User: The target is a ROK family protein from Eubacteriales, possibly a single domain of it.

Target sequence: MEIPVYFENDANAAMLAEKKQKYPNAIYLSLNHTLGGAFCIDGKLFRGQNQKAGEFGHMILVPGGRKCYCGKSGCADAYCAASVLTQDNRQSLDVFMEKIESGDEKNLQTWNEYLDHLAVLISNLRMAYDMDIILGGDVGGVLSDYMIPLGEKVMAYNGFEHDVSYLKNCTYKKEASAVGAAKYFFTKHMVEL

Starting nanobody, numbered sequentially along the chain: QVQLVESGGGLVRPGGSLRLSCAASGSGFFTILMGWYRQAPGKQRELVARIRYSGITKYADSVKGRFTISRDNAKNAVYLQMNSLKPEDTAVYYCNALVFRGLPRVYWGQGTQVTVSS

A model of the two together, with the target as the first chain:
């Protein structure tokens, strides 16, 4: 019997199935080393015709922009993945956050630009799908105090809605504290719900 | 523009208490993070305590259990209650705040002297 060849996608589907009742119509963004995504409609994971639904990280966000590891330029991944902040693991996210919180001007500018690109991505997905948008992963774990300025940026791009009640932050720390040794697996392979 | 003004410093005997206050001038801004740092003569500025808008706090190990940070979001103010003061707490204490209003910036106060001496 063949072992499943869609191991990472199957892990996402299994974990989302446990949480689909809470957010039955949502787009899940995993803000980890790479940008991942999932797409849930009426409590069911939407996979698409070729199992490629939720590849939001490779949507072109900035035509002619930063090079992506996939070979294209301007992918959302090149702007909104945690690796933008950690400089491909040259520093931890915690160190990055300490630098911005101590007032380092260059890192504050990097964080502001990250949030602006993330706001563009969120606005685009909201306009396209009219769904709740759930932020998770490593960056989701540090976004709780920044949701107000992020929300203001999103509303600047979305003139049709007067709030961001559809924008949720689902931190992996809640899941990690319940499942200690498995938290890195969840962060890497799941939108934390 | 946002300005931070500290008060409440002074001279106190070991074991005594002081309460530092810092108010941000102006309105129409959102402070993500407010905190207290200190700098003793010949030493680098170090974090003492910080508090997020949500109320989540962080303390330096050297002050845990003795110092309490709090904030009043309506007044844009942050406070540091310092109990059981020791001579090694002698320093200039600086307030700071991380503000998002368009571009993010950290603002610093001018500092207030705390001296713990017999």
């Amino acid at each position: 019997m063949e072992i499943p060849v869609y191991f990472e996608n199957d892990a996402n589907a299994a974990m989302l199935a446990e949480k689909k009742q809470k957010y039955p119509n949502a787009i899940y963004l995993s803000l980890n080393h790479t940008l991942g995504g999932a797409f849930c409609i009426d409590g069911k994971l939407f996979r698409g015709q070729n199992q490629k639904a939720g590849e939001f990280g490779h949507m072109i966000l900035v035509p002619g922009g930063r090079k992506c590891y996939c070979g294209k330029s301007g992918c959302a991944d090149a702007y909104c993945a945690a690796s933008v902040l950690t400089q491909d693991n040259r520093q931890s996210l915690d160190v990055f956050m300490e630098k911005i919180e101590s007032g380092d001007e260059k890192n504050l500018q990097t964080w502001n630009e990250y949030l602006d690109h993330l706001a563009v991505l969120i606005s685009n997905l909201r306009m396209a799908y009219d769904m709740d948008i759930i932020l998770g992963g490593d960056v989701g774990g540090v976004l709780s105090d920044y949701m107000i300025p992020l929300g203001e940026k999103v509303m600047a791009y979305n003139g049709f809605e007067h709030d961001v009640s559809y924008l949720k932050n689902c931190t992996y720390k809640k899941e990690a504290s319940a499942v200690g040794a498995a938290k890195y697996f969840f962060t890497k392979h799941m939108v934390e719900l | 523009q946002v300005q931070l003004v500290e008060s409440g410093g002074g001279l106190v005997r070991p074991g005594g208490s002081l309460r530092l206050s810092c108010a941000a001038s102006g309105s129409g801004f959102f402070t993500i993070l407010m905190g207290w740092y200190r700098q003793a003569p010949g030493k680098q500025r170090e974090l003492v305590a910080r508090i997020r808008y949500s109320g989540i706090t962080k303390y330096a190990d050297s002050v845990k259990g003795r110092f309490t940070i709090s904030r009043d979001n309506a007044k844009n103010a942050v406070y540091l209650q310092m109990n059981s003061l020791k001579p090694e707490d002698t320093a200039v204490y600086y307030c700071n705040a991380l503000v998002f209003r368009g571009l993010p910036r950290v603002y610093w106060g001018q500092g207030t002297q705390v001296t713990v001496s017999s």

Reply: All structures and binding effects here are model predictions, so experiments could show something different.

User: What does Phe100Leu do? This CDR3 phenylalanine packs against the target's Trp111, Leu115, Tyr146 and Pro149.

Reply: It is predicted to be severely damaging, and the variant has no reliable binding pose. Leucine is hydrophobic too, but probably lacks the reach and broad, flat face needed to cover this patch.

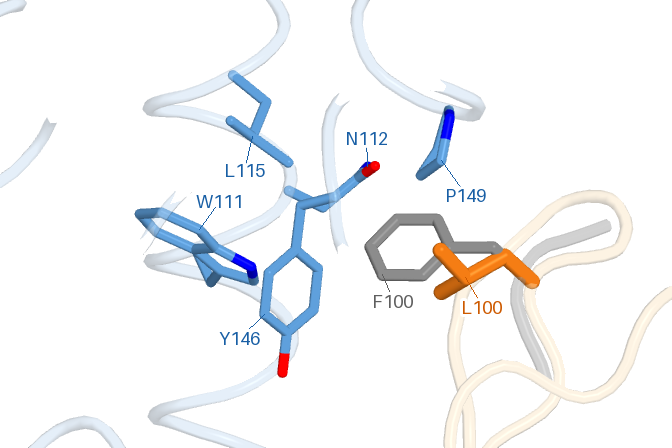
Phe100Leu laid onto the parent's pose near Trp111, Leu115, Tyr146 and Pro149, with the old side chain gray, the new one orange and target residues blue. The close-ups each come from a single predicted structure, whose polar contacts are dashed; the text goes by what most predictions agree on, which may be fewer bonds.

User: How about Arg52Lys/Lys58Tyr in CDR2? Arg52 forms salt bridges with the target's Glu101 and Asp145, while Lys58 only grazes its Glu98.

Reply: The pair is predicted to be tolerated, with no gain, so the parent stays. Lys52 keeps the salt bridges and rests against Asp145 as arginine does, while Tyr58 makes no lasting contact. Either positive side chain seems to suit these acidic neighbors.

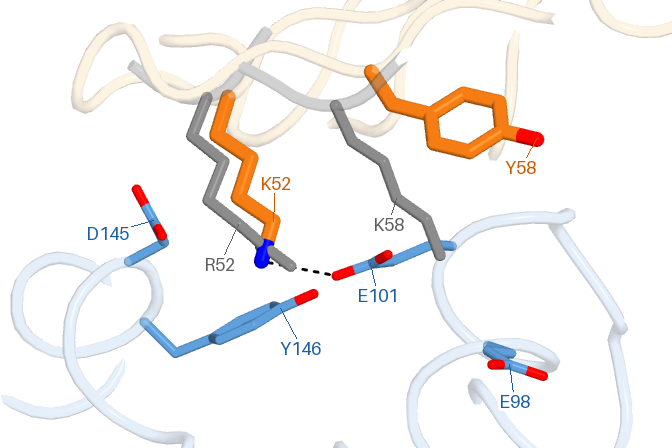
Arg52Lys/Lys58Tyr with the target's Glu98, Glu101 and Asp145.

User: And Gly102Tyr/Val106Thr in CDR3? Gly102 brushes the target's Asn112, and Val106 lies against its Gly103.

Reply: Predicted binding is essentially unchanged, and neither mutation is kept. Tyr102 still hardly reaches Asn112, and Thr106 only skims the target's Gly103 and Leu108. Both positions probably lie at the rim, where size and polarity matter less.

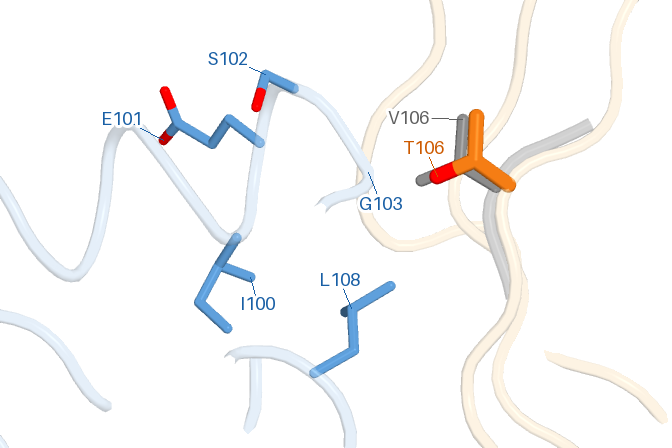
Val106Thr beside the target's Gly103 and Leu108.

User: What about Arg101Gln? The binder's Arg101, in CDR3, has no stable contact with the target.

Reply: This variant comes out ahead in the prediction and becomes the parent. Gln101 makes no stable contact either, so the contacts don't explain the gain. Removing a positive charge might affect the loop's shape or its longer-range electrostatics.

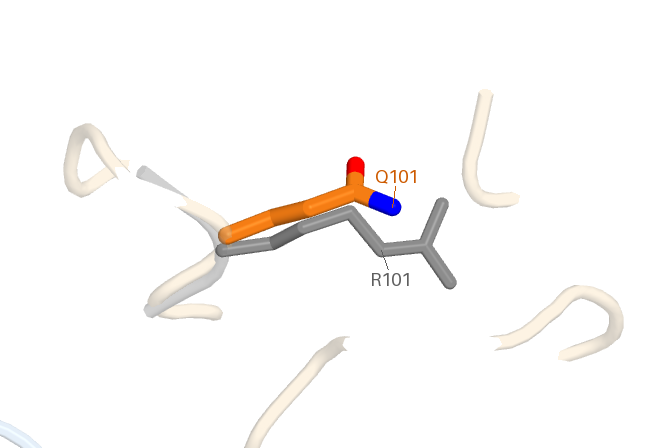
Arg101Gln, with no target residue close enough to be drawn.

User: What happens with Ile32Met/Gly102Ile? Ile32, in CDR1, packs against the target's Asp145, Tyr146 and Pro149, and Gly102 lightly touches its Asn112 and Lys153.

Reply: Together they are predicted to impair binding and are dropped. Met32 keeps Tyr146 and Pro149 but loses Asp145, Ile102 only brushes Asn112, and the binder's Phe30 comes away from Pro149. The longer methionine may disturb CDR1, though a branched residue replacing a flexible glycine could also be responsible.

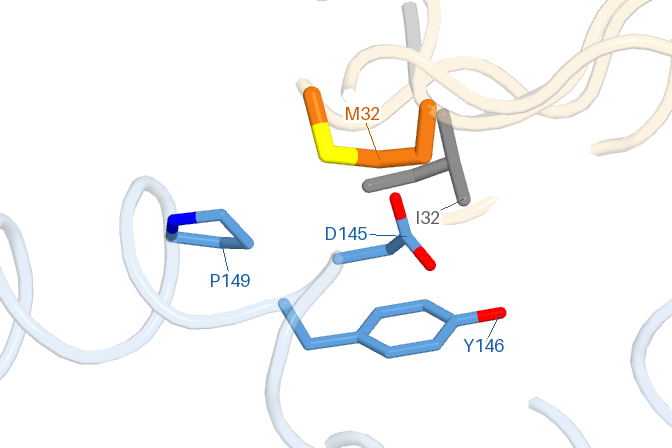
Ile32Met with the target's Asp145, Tyr146 and Pro149.

User: And Ile32Ala alone, at that same spot against the target's Asp145, Tyr146 and Pro149?

Reply: It is predicted to be advantageous, and the parent now carries it along with Gln101. Ala32 packs only against Tyr146, so more contact is not always better. Space is probably tight here, and a methyl group may let the surrounding loops settle more comfortably.

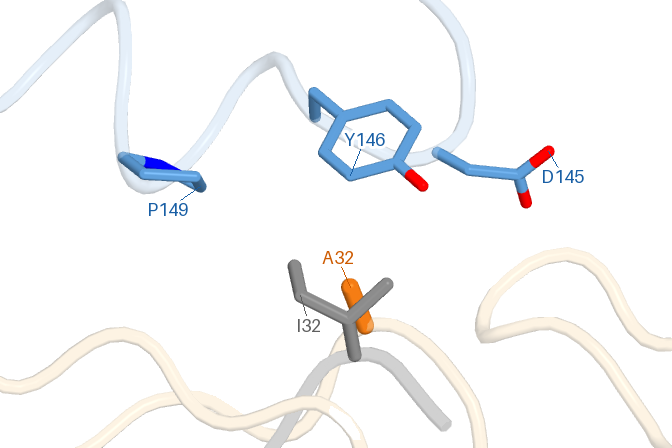
Ile32Ala with the target's Asp145, Tyr146 and Pro149.

User: What does Ser54Thr do? Ser54, in CDR2, hydrogen bonds to the target's Asp145, including through a backbone contact.

Reply: The prediction is about level with the parent, which keeps serine. Thr54 preserves the hydrogen bonds and adds packing against the target's Ser144 and Asp145. The hydroxyl shared by both residues is probably what counts, and the extra methyl adds little.

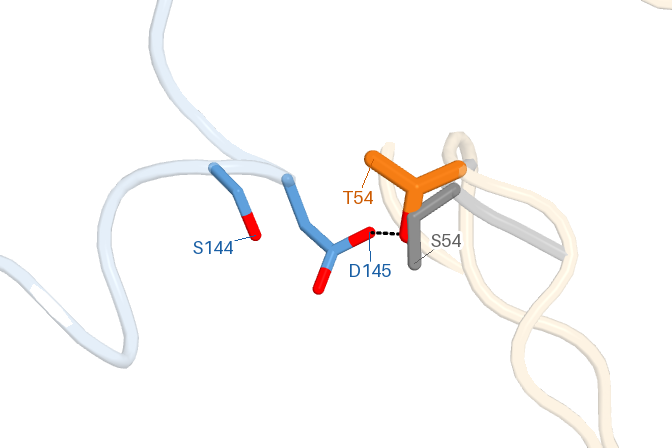
Ser54Thr beside the target's Ser144 and Asp145.

User: How does Arg52Pro/Ser54Arg fare? In this parent, Arg52 pairs with the target's Glu101 and leans on its Asp145, to which Ser54 hydrogen bonds.

Reply: It comes out behind in the prediction and is set aside. Pro52 still rests on Asp145 but cannot form a salt bridge, and Arg54 gives up the hydrogen bonds, barely reaching the target's Ser144. The binder's Phe30 and Ala32 also lose packing. New contacts elsewhere, including a salt bridge from the binder's Arg50 to Asp145, apparently fail to compensate. The cost can't be assigned to either mutation alone.

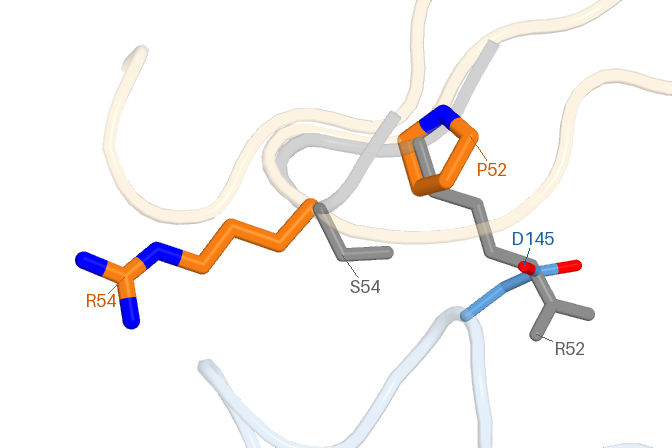
Arg52Pro/Ser54Arg near the target's Asp145, with the old binder laid onto the new pose.

User: What about Ala32Arg? The alanine sits against the target's Tyr146.

Reply: The mutation is predicted to impair binding heavily, leaving no convincing pose. Although the target's acidic Asp145 is nearby, a long, charged side chain probably cannot fit beside Tyr146 and Pro149. That agrees with alanine's predicted advantage over isoleucine, and Ala32 stays.

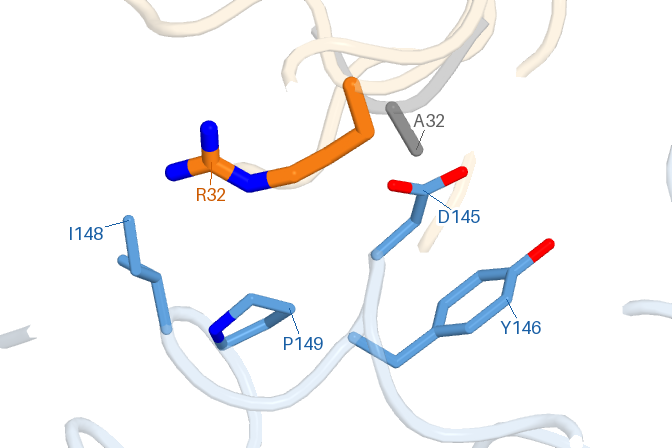
Ala32Arg with the target's Asp145, Tyr146, Ile148 and Pro149.

User: And Phe29Ile/Leu103Thr? Phe29, in CDR1, makes no steady contact, and Leu103, in CDR3, just reaches the target's Asn112.

Reply: This pair is predicted to improve binding, and both mutations join the parent. Thr103 now packs against Asn112, while Ile29 remains out of contact. A smaller, polar residue may suit the asparagine better than leucine does, but an indirect effect of Ile29 on CDR1 is also possible.

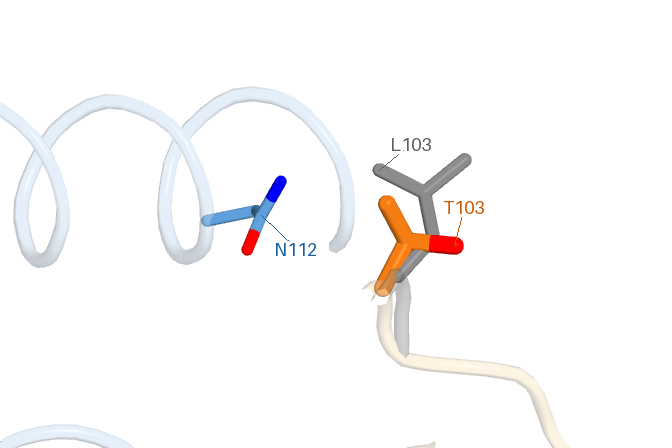
Leu103Thr beside the target's Asn112.

User: What comes of Arg105Gly? This CDR3 arginine grazes the target's Leu108.

Reply: It is predicted to be tolerated but brings no benefit, so arginine remains. Gly105 makes the same faint contact, which suggests that the long, charged side chain contributes little to the interface.

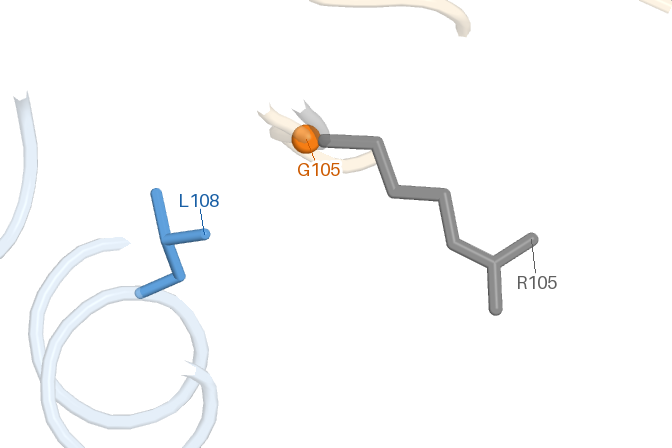
Arg105Gly near the target's Leu108.

User: How about Phe30His? Phe30, in CDR1, packs against the target's Ile148 and Pro149.

Reply: The variant falls far behind in the prediction and is discarded. His30 only brushes the target's Glu152, and the pose shifts. The binder's Ala32 and Leu98 leave Tyr146, and its Phe100 leaves Leu115. Its Thr31 moves onto Ile148 and its Arg50 pairs with the target's Glu98, evidently without making up the loss. Histidine is aromatic, but probably too polar for this hydrophobic patch.

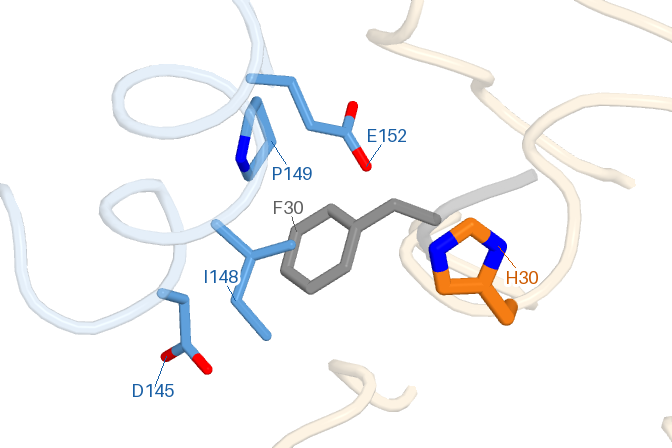
Phe30His with the target's Ile148, Pro149 and Glu152.

User: What does Tyr53Glu do? Tyr53, in CDR2, also rests on the target's Ile148.

Reply: It is predicted to be damaging, so tyrosine stays. Glu53 finds no steady partner, and the pose shifts here too. The binder's Phe30 loses Pro149, its Ala32 loses Tyr146, and the backbone hydrogen bond between its Ser54 and Asp145 disappears. A carboxylate is a poor cover for isoleucine and may also be repelled by Asp145.

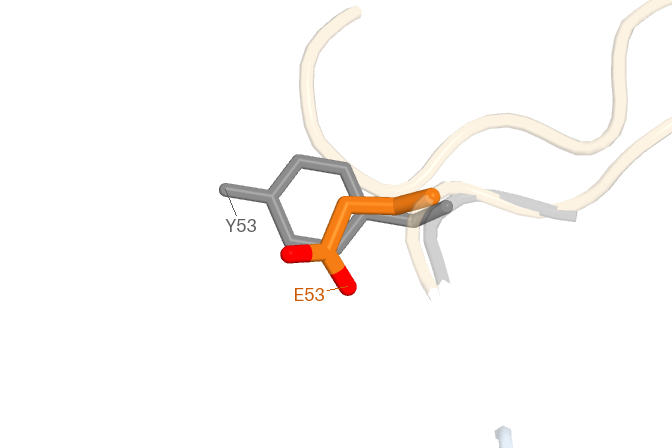
Tyr53Glu with the old binder laid onto the new pose and no target residue near enough to be drawn.

User: And Phe30Asn/Pro104Ser? Phe30 covers the target's Ile148 and Pro149, while Pro104, in CDR3, packs against its Leu108 and Asn112.

Reply: Binding is predicted to be greatly impaired, and the parent is unchanged. Asn30 has no stable contact, and Ser104 keeps Leu108 but loses Asn112. The binder shifts, gaining and losing the same contacts elsewhere as with Phe30His. That resemblance points to the missing phenylalanine, though losing proline's rigidity may add to the cost.

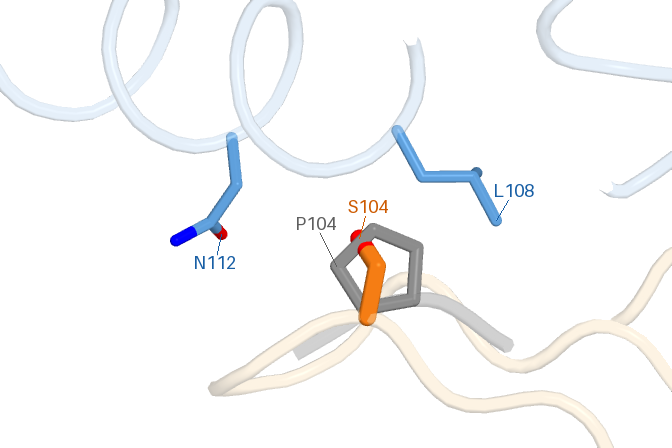
Pro104Ser with the target's Leu108 and Asn112.

User: What about Ser54Thr/Leu98Tyr? Ser54 hydrogen bonds to the target's Asp145, and Leu98, in CDR3, packs against its Tyr146.

Reply: The combination is predicted to be highly damaging, with no dependable pose, and is not kept. Ser54Thr alone is tolerated in an earlier parent, so Leu98Tyr is the likelier cause. Tyrosine's ring and hydroxyl may be too bulky for the space that leucine occupies.

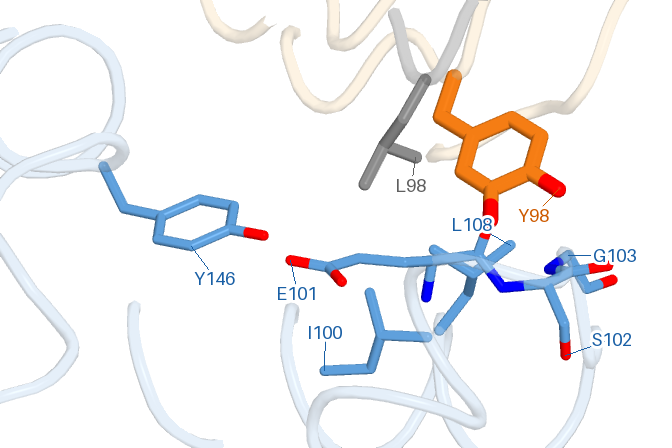
Leu98Tyr among the target's Ile100, Glu101, Leu108 and Tyr146.

User: How does Leu98Pro fare, replacing the same leucine against the target's Tyr146?

Reply: It comes out far behind in the prediction, so leucine is retained. Pro98 packs against the target's Leu108 instead, and the binder's Phe100 picks up contacts with Leu108, Trp111 and Asn112. Proline is short and constrains the backbone, so it may distort CDR3. Taken with the tyrosine variant, this suggests that the position needs something close to leucine's shape.

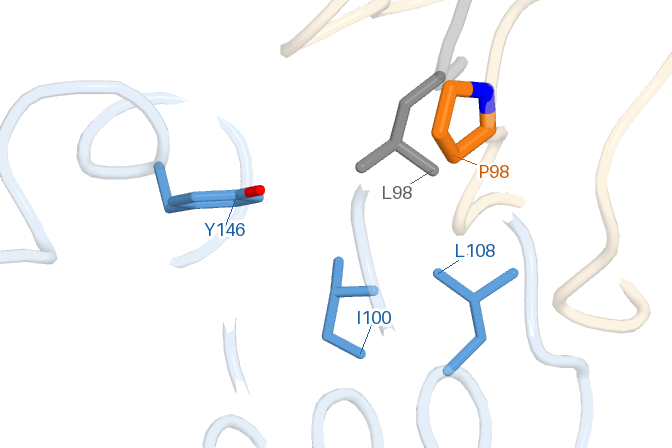
Leu98Pro with the target's Ile100, Leu108 and Tyr146.

User: What happens with Thr31Val/Leu33Val in CDR1? Thr31 has no steady contact, and Leu33 lies against the target's Glu101.

Reply: These mutations are predicted to be advantageous and are carried forward. Val31 stays out of contact, and Val33 still packs against Glu101. Elsewhere, the binder's Lys58 gains a salt bridge with the target's Glu98, and its Asn96 hydrogen bonds to the backbone of Glu101. The shorter residue at 33 may allow a closer approach, but the two mutations' effects can't be separated.

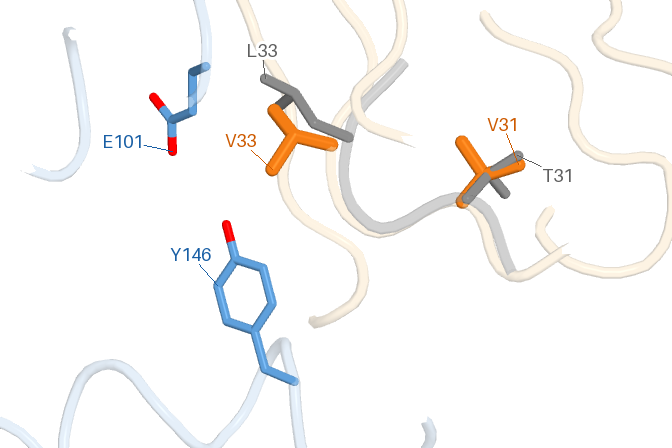
Thr31Val/Leu33Val near the target's Glu101 and Tyr146.

User: And Arg105Val, where the arginine only skims the target's Leu108?

Reply: The prediction shows no real change, so the parent stands. Val105 makes no steady contact, although the binder's Tyr37 and Val106 gain packing against the target's Ser102 and Leu108, respectively. As with glycine, the side chain at 105 seems to matter little.

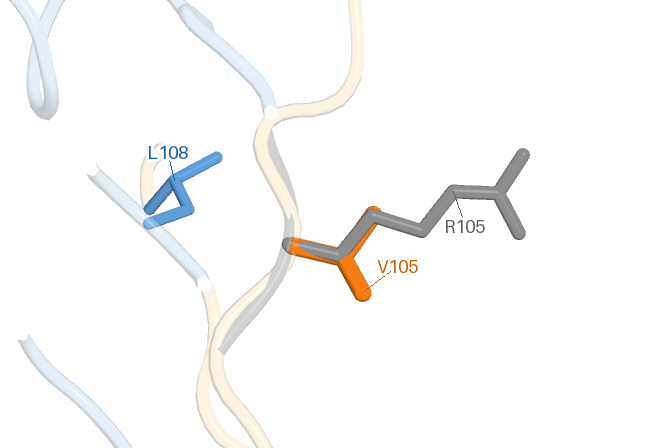
Arg105Val near the target's Leu108.

User: Which design is best overall?

Reply: It is the one carrying Phe29Ile/Thr31Val/Ile32Ala/Leu33Val/Arg101Gln/Leu103Thr. It has a confidently modelled interface and is predicted to bind far better than the starting nanobody.

Its sequence is: QVQLVESGGGLVRPGGSLRLSCAASGSGIFVAVMGWYRQAPGKQRELVARIRYSGITKYADSVKGRFTISRDNAKNAVYLQMNSLKPEDTAVYYCNALVFQGTPRVYWGQGTQVTVSS

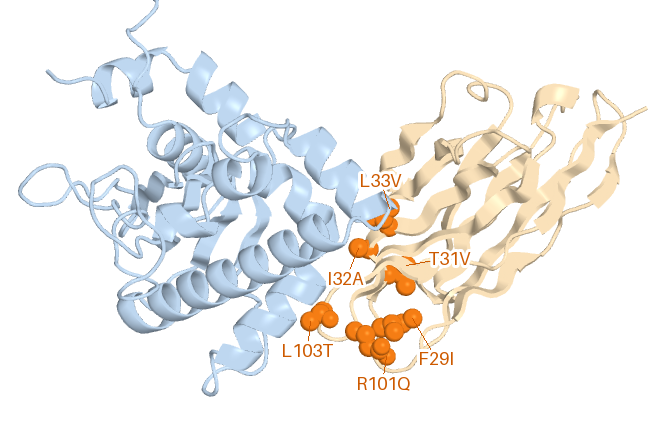
The whole final complex, with the target pale blue, the binder pale orange and side chains that differ from the start as orange spheres.

User: What does this target want from a binder?

Reply: The predictions favor well-fitted hydrophobic side chains on its helices. The binder's Phe100 covers the target's Leu115, Tyr146 and Pro149, its Phe30 covers Ile148 and Pro149, and its Tyr53 rests on Ile148 and Asp145. Its Leu98 ends up against the target's Ile100, Glu101 and Leu108.

For the target's acidic residues, the models favor positive charges and hydrogen bond donors. The binder's Arg50 and Arg52 pair with Glu101, its Lys58 pairs with Glu98, and serine or threonine at 54 bonds to Asp145. Lysine also appears to serve at 52.

Alanine is favored at binder position 32. Valine at 33 and threonine at 103 belong to favorable pairs, and glutamine at 101 helps without steady contact. Position 105 is permissive.

The predictions argue against leucine at 100, polar replacements for Phe30, a negative charge at 53, a long side chain at 32, and proline or probably tyrosine at 98.